# An antibody Fv against Helicobacter ThiS: review of the interface changes

The binder covered a patch of ThiS where neighbouring strands met a short loop. The strands offered mostly small or hydrophobic side chains, and the loop displayed an asparagine, a leucine and a glutamate in a row. The target was this small sulfur carrier protein from Helicobacter, and the binder was an antibody Fv. All structures and binding effects here were predicted by computation, and none is an experimental finding.

Target sequence: MQVRLNGKNISTQTTTLLHLLQEYKIDTKSIAVAINLEVIKRDKWDTHSLKEGDTIECLTFLGGG

Starting design: VH: QVQLVQSGAEVKKPGSSVKVSCKTSGGDFDDFVINWVRQAPGQGPEWMGRVFPLFGTTNYAQKFQGRITITADKSTSTAYMELSSLTSEDTAIYYCARLYVRGRRRSLGYWGQGTLVTVSS VL: QSVLTQPPSASGTPGQRVTISCSGSSSNIGAYGVNWYQHLPGTAPKLLMSSNNYRASGVPARFSGSKSGTSASLAISGLRSEDEADYYCASLEARTLDWVFGGGTKLTVL

The two are predicted to dock like this:
Amino acid sequence: MQVRLNGKNISTQTTTLLHLLQEYKIDTKSIAVAINLEVIKRDKWDTHSLKEGDTIECLTFLGGG
Amino acid sequence: QVQLVQSGAEVKKPGSSVKVSCKTSGGDFDDFVINWVRQAPGQGPEWMGRVFPLFGTTNYAQKFQGRITITADKSTSTAYMELSSLTSEDTAIYYCARLYVRGRRRSLGYWGQGTLVTVSS
Amino acid sequence: QSVLTQPPSASGTPGQRVTISCSGSSSNIGAYGVNWYQHLPGTAPKLLMSSNNYRASGVPARFSGSKSGTSASLAISGLRSEDEADYYCASLEARTLDWVFGGGTKLTVL
Repeated sequence: MQVRLNGKNISTQTTTLLHLLQEYKIDTKSIAVAINLEVIKRDKWDTHSLKEGDTIECLTFLGGG
Repeated sequence: QVQLVQSGAEVKKPGSSVKVSCKTSGGDFDDFVINWVRQAPGQGPEWMGRVFPLFGTTNYAQKFQGRITITADKSTSTAYMELSSLTSEDTAIYYCARLYVRGRRRSLGYWGQGTLVTVSS
Repeated sequence: QSVLTQPPSASGTPGQRVTISCSGSSSNIGAYGVNWYQHLPGTAPKLLMSSNNYRASGVPARFSGSKSGTSASLAISGLRSEDEADYYCASLEARTLDWVFGGGTKLTVL
């Protein structure tokens, strides 16, 4: 499927948010993630299904979270 | 009750910059996603960009890329939009608005009163 | 040039029903539906409808909305003189999540 991750179009075979973050080796310490403008709680990352055309933003806390 | 209060009207010369402020109250600023929309005379609204205030992450409309900067100051619960290299085509009312997300609904439910920016020589 | 297409004007007499159309594409209205705003000169825009047919808090029930494919409609029944305003449709553009707007419809109550 194709998604947009941090402003870049990418292709992935992963189906959950957590697996996508792992595939791209995203440092998940002190970040939040928004999909289509909705912040996805960390405890939902392993069960949140990705959809074709999702736009995913990794949000780092200001001031060093 | 959520409120967004914007800075006052400005008159600018071509080639200069303008910075409009948007002070928020009545909610948790960290939960706000502040969008900027302008409306020129005789035209429909035009989305310019947004900021996630807790994170400082921005998205900009491609038309304004390179001359727009949107920031947030958590200590004052205020967002800012700065537009550089102004021309007469930038004469418009500039609005800030808060994103609302619930389920499938995404909307701009709360708007500031607007800031008139006039660019004239 | 507006991304969404609206008629530039509409009119009706008090008590009538009027509709305002909005045309988009599969990448905006088709994907994210439509929102509607009422705009009175000198004031901030006011959200009327979100997600096609969800009426915003405080909006009278005589306002309703619908969507079919890539097109949407706002209906105002029991038209009143205070309904004279500009009306804008809006949607999100898929992938970029830019807000896109119609050019607006000026509603005149005769």

Binder residues carry H: for the heavy chain or L: for the light chain, numbered sequentially along each, and target residues have no prefix. At the start, H:Arg50, H:Leu99, L:Leu92 and L:Leu97 surrounded Leu37, while CDR-H2 lay over Leu59 and Phe61 and CDR-H3 met Glu38. Each round was built on, and compared with, the template, meaning the best design up to that point.

## Round 1: H:Phe52 to Tyr, H:Val101 to Ile and L:Leu97 to Ile

The predicted effect of these three changes on binding was unfavorable. In the template, H:Phe52 rested on Leu59, H:Val101 on Glu38, and L:Leu97 on Asn36, Leu37 and Thr55. Each substitution was chemically conservative, yet the variant could not be placed reliably on the target. No single change could be blamed, and the template stayed.

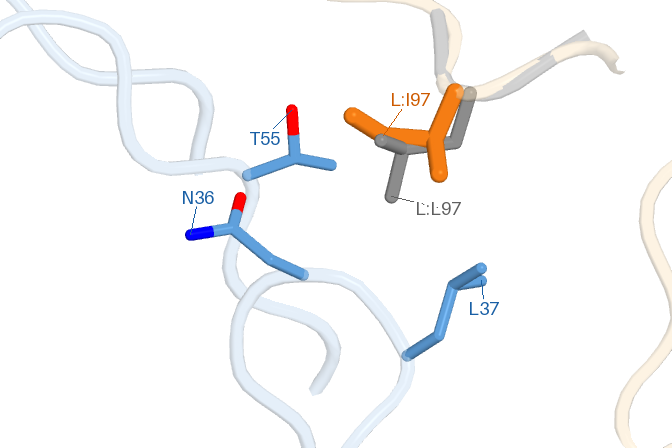
L:Leu97 to Ile beside Asn36, Leu37 and Thr55, with the old side chain gray, the new one orange and target residues blue. These views use one predicted model apiece and draw its polar contacts as dashes; the discussion ignores those that don't recur across predictions.

## Round 2: H:Phe55 to Gly, L:Tyr32 to His and L:Thr96 to Asn

Set against the template, this variant was indistinguishable in predicted binding and was not kept. H:Phe55 had covered Ala32, Leu59, Thr60 and Phe61, whereas glycine only grazed the last two. Both light-chain positions lost their faint contacts. Meanwhile H:Phe52 reached Ala34 and Leu37, and H:Leu54 reached Ala32, so CDR-H2 neighbours may have compensated for the missing ring.

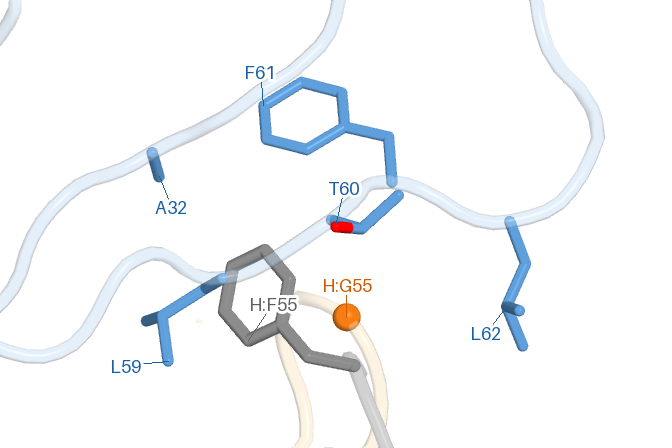
H:Phe55 to Gly near Ala32, Leu59, Thr60 and Phe61.

## Round 3: H:Arg106 to Ser

With serine in place, the target was predicted to be engaged worse than by the template. This CDR-H3 arginine had hydrogen-bonded to the Asn36 backbone and formed a salt bridge with Glu38. The variant, which was dropped, had no dependable pose, and serine was probably too short to reach the loop.

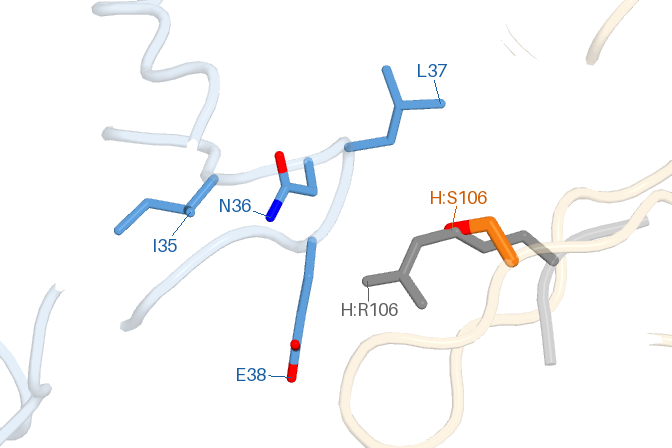
H:Arg106 to Ser beside Asn36, Leu37 and Glu38.

## Round 4: H:Leu99 to Ala

This change seemed to hurt predicted binding severely. H:Leu99, at the base of CDR-H3, had pressed against Leu37, and without it no credible complex emerged. A methyl group likely left a gap beside the target's leucine, and H:Leu99 was retained.

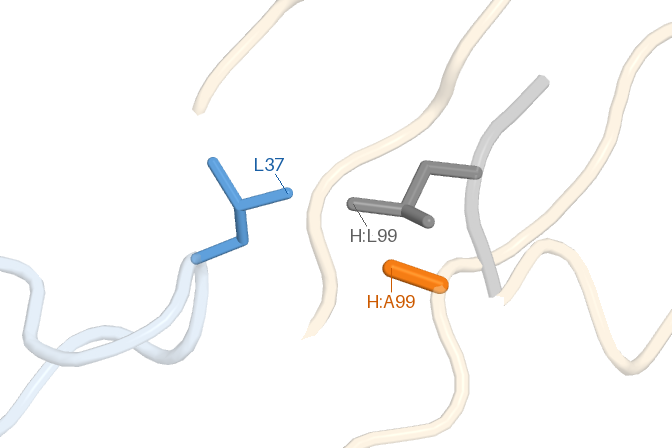
H:Leu99 to Ala next to Leu37.

## Round 5: L:Leu97 to Asp

The computed effect of aspartate was strongly unfavorable, and it was discarded. The CDR-L3 leucine had fitted against Asn36, Leu37 and Thr55, while the variant found no settled position. Burying a carboxylate beside Leu37 would plausibly cost hydration as well as hydrophobic contact.

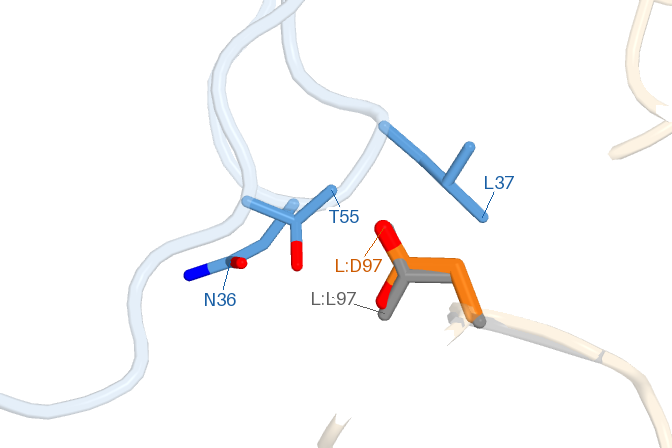
L:Leu97 to Asp, laid onto the earlier design's pose, with Asn36, Leu37 and Thr55.

## Round 6: L:Leu97 to Phe

Compared with the template, the phenylalanine variant was inferior in predicted binding and was set aside. Its placement was too uncertain to show whether the ring replaced leucine's contacts. Hydrophobicity alone appeared insufficient here, perhaps because the space beside Leu37 and Thr55 was too tight for a ring.

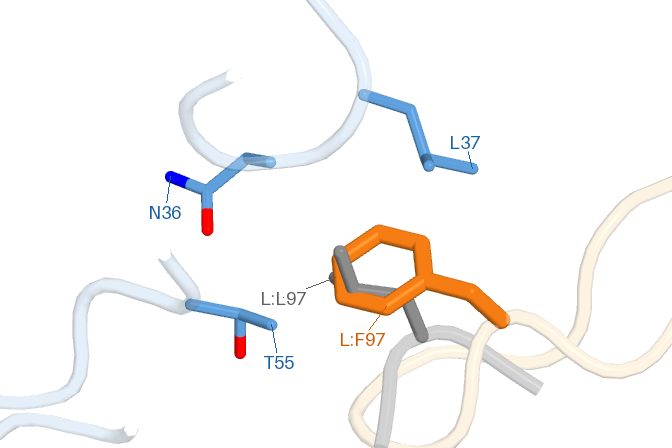
L:Leu97 to Phe against Asn36, Leu37 and Thr55.

## Round 7: H:Arg106 to Tyr

With tyrosine here, the modelled Fv engaged the target less well than the template, which stayed. No trustworthy pose showed a substitute for arginine's bonds to Asn36 and Glu38. Tyrosine can donate a hydrogen bond, but its long, rigid side chain may have held the hydroxyl in the wrong place.

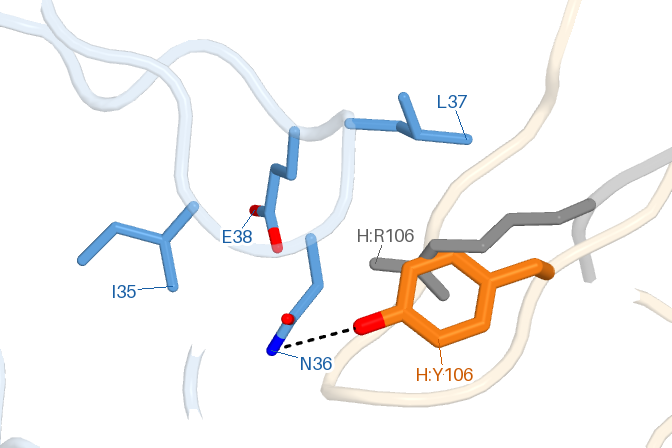
H:Arg106 to Tyr beside Asn36, Leu37 and Glu38.

## Round 8: H:Thr57 to Val

Valine seemed to hurt predicted binding and was not adopted. H:Thr57 in CDR-H2 had leaned on Leu59, and the variant's docking was unresolved. Swapping a hydroxyl for a methyl might have been expected to suit a leucine neighbour, so the contacts did not explain the result.

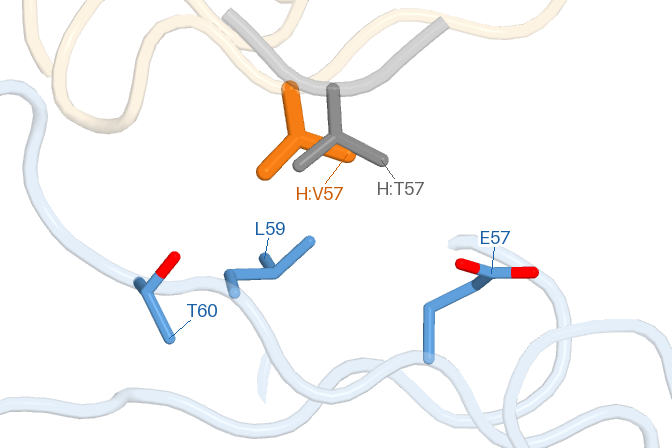
H:Thr57 to Val near Glu57, Leu59 and Thr60.

## Round 9: L:Leu97 to Thr

The predicted effect of threonine was unfavorable, again with no well-defined complex. Being shorter and more polar, it probably could not cover Asn36, Leu37 and Thr55 as leucine had. Together with the aspartate and phenylalanine results, this suggested a need for leucine's size and shape, and leucine remained.

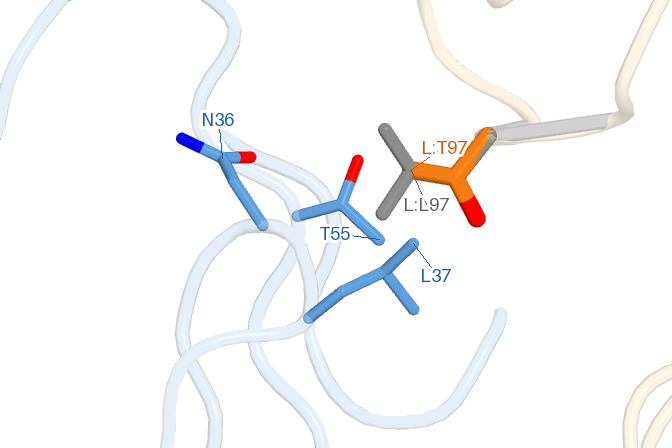
L:Leu97 to Thr, laid onto the earlier design's pose, with Asn36, Leu37 and Thr55.

## Round 10: H:Arg106 to His

Set against the template, the histidine variant was superior in predicted binding and replaced it. Histidine kept the hydrogen bond to the Asn36 backbone but gave up the Glu38 salt bridge. The H:Gly103 backbone now bonded to Glu38, H:Arg104 bonded to the Glu52 backbone, and H:Phe52 met Leu37, which L:Leu92 left. Given the serine and tyrosine results, a well-placed donor seemed to matter more than charge.

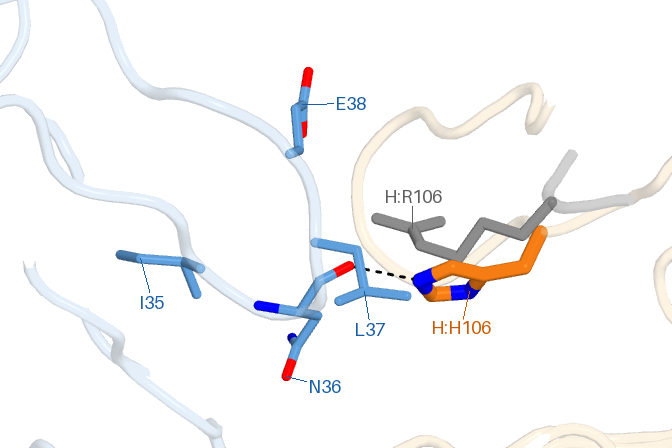
H:Arg106 to His beside Asn36, Leu37 and Glu38.

## Round 11: H:Gly103 to Tyr

With this tyrosine in CDR-H3, the target was predicted to be held less well, so the template stayed. The backbone hydrogen bond to Glu38 survived and H:His106 gained contact with Leu37, but H:Arg104 lost its bond to the Glu52 backbone. The ring added no contact of its own and may have disturbed its neighbour.

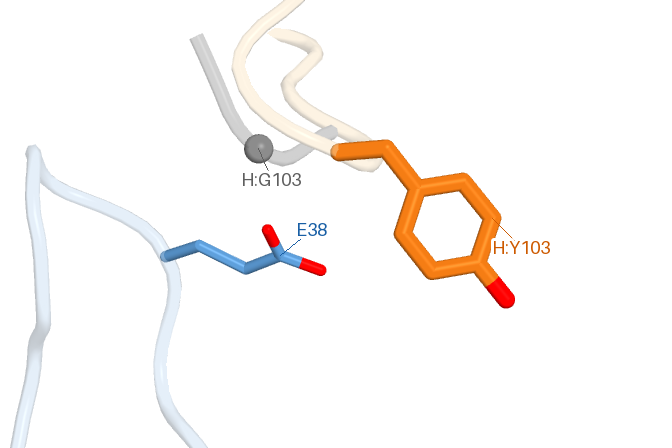
H:Gly103 to Tyr next to Glu38.

## Round 12: H:Arg104 to Lys

Lysine seemed to weaken predicted binding and was rejected. Arginine had bonded to the Glu52 backbone and formed a salt bridge with Asp54, whereas lysine made no lasting contact. Since the charge was unchanged, the reach and multiple donors of the guanidinium group were the likely difference.

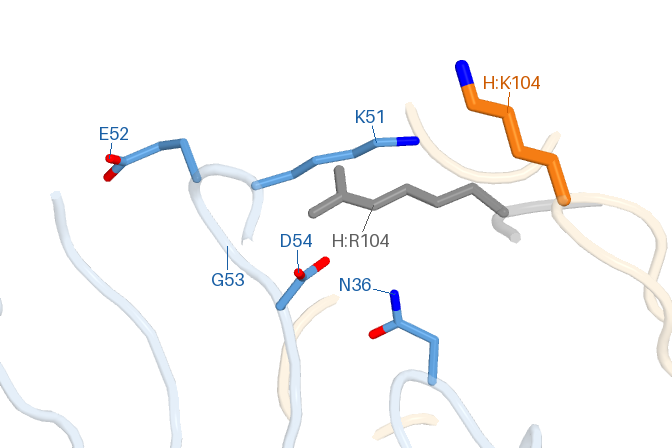
H:Arg104 to Lys near Lys51, Glu52, Gly53 and Asp54.

## Round 13: H:Arg50 to Tyr

The computed effect of this CDR-H2 change was strongly favorable, and the variant became the template. Both side chains touched Leu37, but a neutral ring presumably suited that leucine better than a charged group. The pose also shifted: H:Val33 joined the contacts with Leu37, H:Phe52 gained Ala34 and Val39, and both H:Phe52 and H:Thr57 left Leu59. The benefit may have come partly from this reseating.

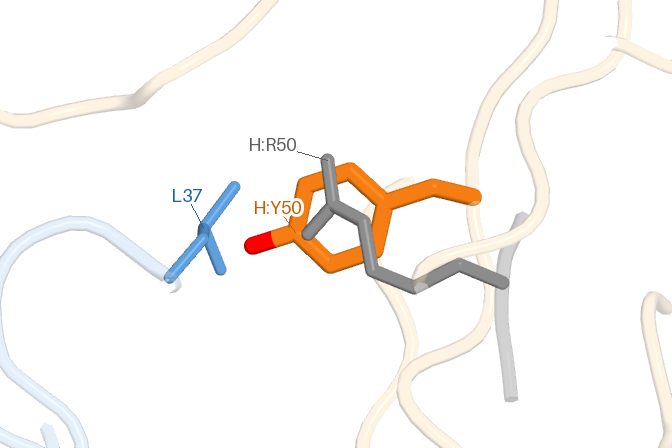
H:Arg50 to Tyr against Leu37.

## Round 14: H:Phe52 to Arg, H:Leu54 to Phe and H:Gly56 to Glu

Measured against the template in the model, this variant's predicted binding was far inferior, and it was dropped. H:Phe52 had covered Ala34, Leu37 and Val39, H:Leu54 had touched Ala32 and Val39, and H:Gly56 had made no stable contact. The variant had no convincing pose. Arginine on that hydrophobic patch was a plausible cause, but the changes were not separated.

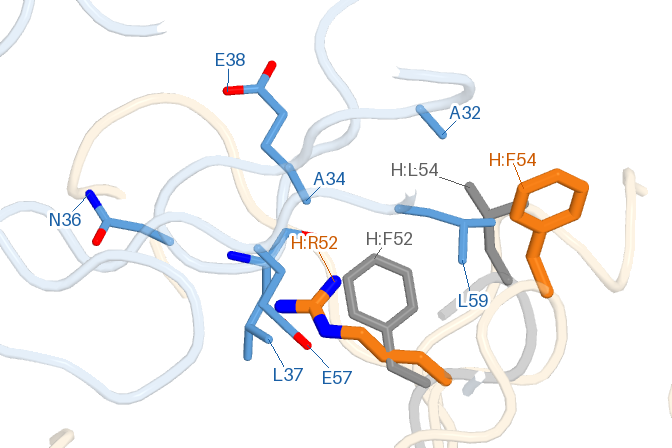
H:Phe52 to Arg and H:Leu54 to Phe, laid onto the earlier design's pose, near Ala32, Ala34, Leu37 and Leu59.

## Round 15: L:Ala94 to Tyr

With tyrosine in place, the target was predicted to be engaged about as well as by the template, which was kept. This CDR-L3 alanine had stayed clear of the target, while tyrosine lay against Gly53 and hydrogen-bonded to the backbone of Glu52 and Gly53. Those bonds may merely have replaced bonds to water.

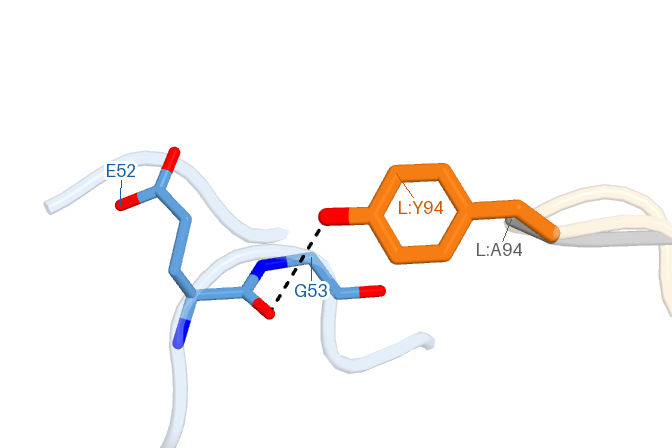
L:Ala94 to Tyr beside Glu52 and Gly53.

## Round 16: H:Leu99 to Phe

Phenylalanine seemed to hurt predicted binding badly and was not kept. Leucine had sat against Leu37, and the variant could not be positioned with any certainty. With alanine also strongly disfavored, this site appeared to tolerate neither a gap nor extra bulk.

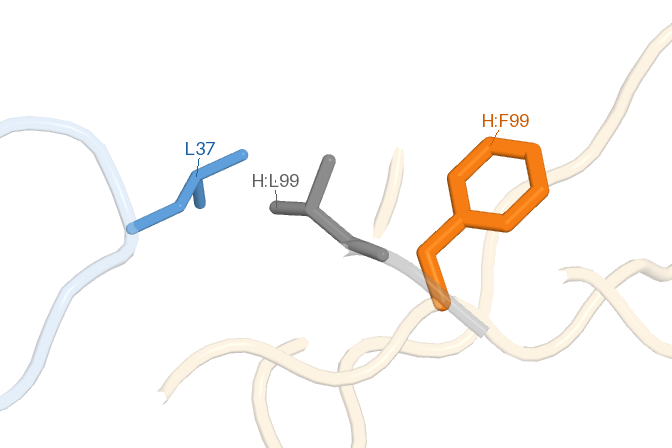
H:Leu99 to Phe next to Leu37.

## Round 17: H:Val101 to Thr, H:Arg102 to Ser and H:Gly103 to Asn

The predicted effect of these CDR-H3 changes was favorable, and all three were carried forward. Each position kept its relation to Glu38: side-chain contact at H:101, a glancing touch at H:102 and a backbone hydrogen bond at H:103. H:Arg104 gained a bond from its backbone to Glu38 and another to the Ser49 backbone. H:Leu54 left Val39, and L:Arg95 lost its backbone bond to Thr55. The loop may have presented H:Arg104 better, though no single change could be credited.

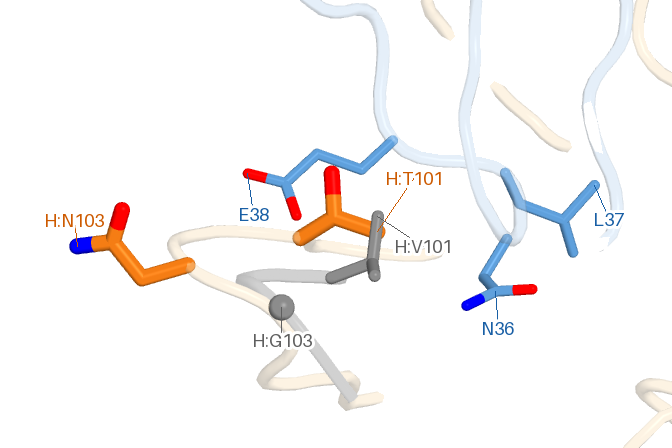
H:Val101 to Thr and H:Gly103 to Asn near Asn36, Leu37 and Glu38.

## The resulting design

The round 17 variant was the best overall, with a confidently modelled interface and far better predicted binding than the start. It carried H:Tyr50, H:Thr101, H:Ser102, H:Asn103 and H:His106, with the light chain unchanged.

Final design: VH: QVQLVQSGAEVKKPGSSVKVSCKTSGGDFDDFVINWVRQAPGQGPEWMGYVFPLFGTTNYAQKFQGRITITADKSTSTAYMELSSLTSEDTAIYYCARLYTSNRRHSLGYWGQGTLVTVSS VL: QSVLTQPPSASGTPGQRVTISCSGSSSNIGAYGVNWYQHLPGTAPKLLMSSNNYRASGVPARFSGSKSGTSASLAISGLRSEDEADYYCASLEARTLDWVFGGGTKLTVL

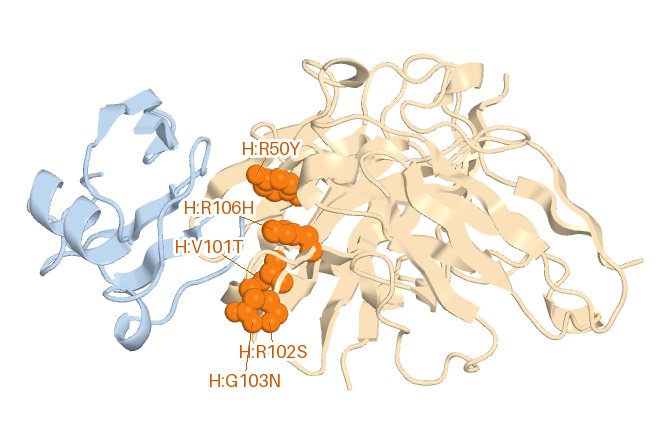
The whole final complex, with the target pale blue, the binder pale orange and side chains that differ from the start as orange spheres.

## What this target wanted from a binder

The predictions favored a close-fitting, uncharged enclosure for Leu37, made of H:Val33, H:Tyr50, H:Phe52, H:Leu99 and L:Leu97. Tyrosine in place of H:Arg50 gave the one large gain, and leucine outperformed every replacement tried at H:99 and L:97. H:Phe52, H:Leu54 and H:Phe55 extended the hydrophobic cover onto the strands, although H:Phe55 was removed without net cost in one early combination.

Around that core, the predictions favored precisely placed polar groups: histidine at H:106 for the Asn36 backbone, CDR-H3 backbone bonds to Glu38, and arginine at H:104 for Asp54 and the nearby backbone. Threonine was preferred to valine at H:57, and it ended up hydrogen-bonded to Glu57.

The models argued against smaller or bulkier residues at either leucine, and especially against aspartate at L:97. They also disfavored serine or tyrosine at H:106, tyrosine at H:103 and lysine at H:104. Extra contacts at the rim, like those of L:Tyr94, brought no predicted gain by themselves.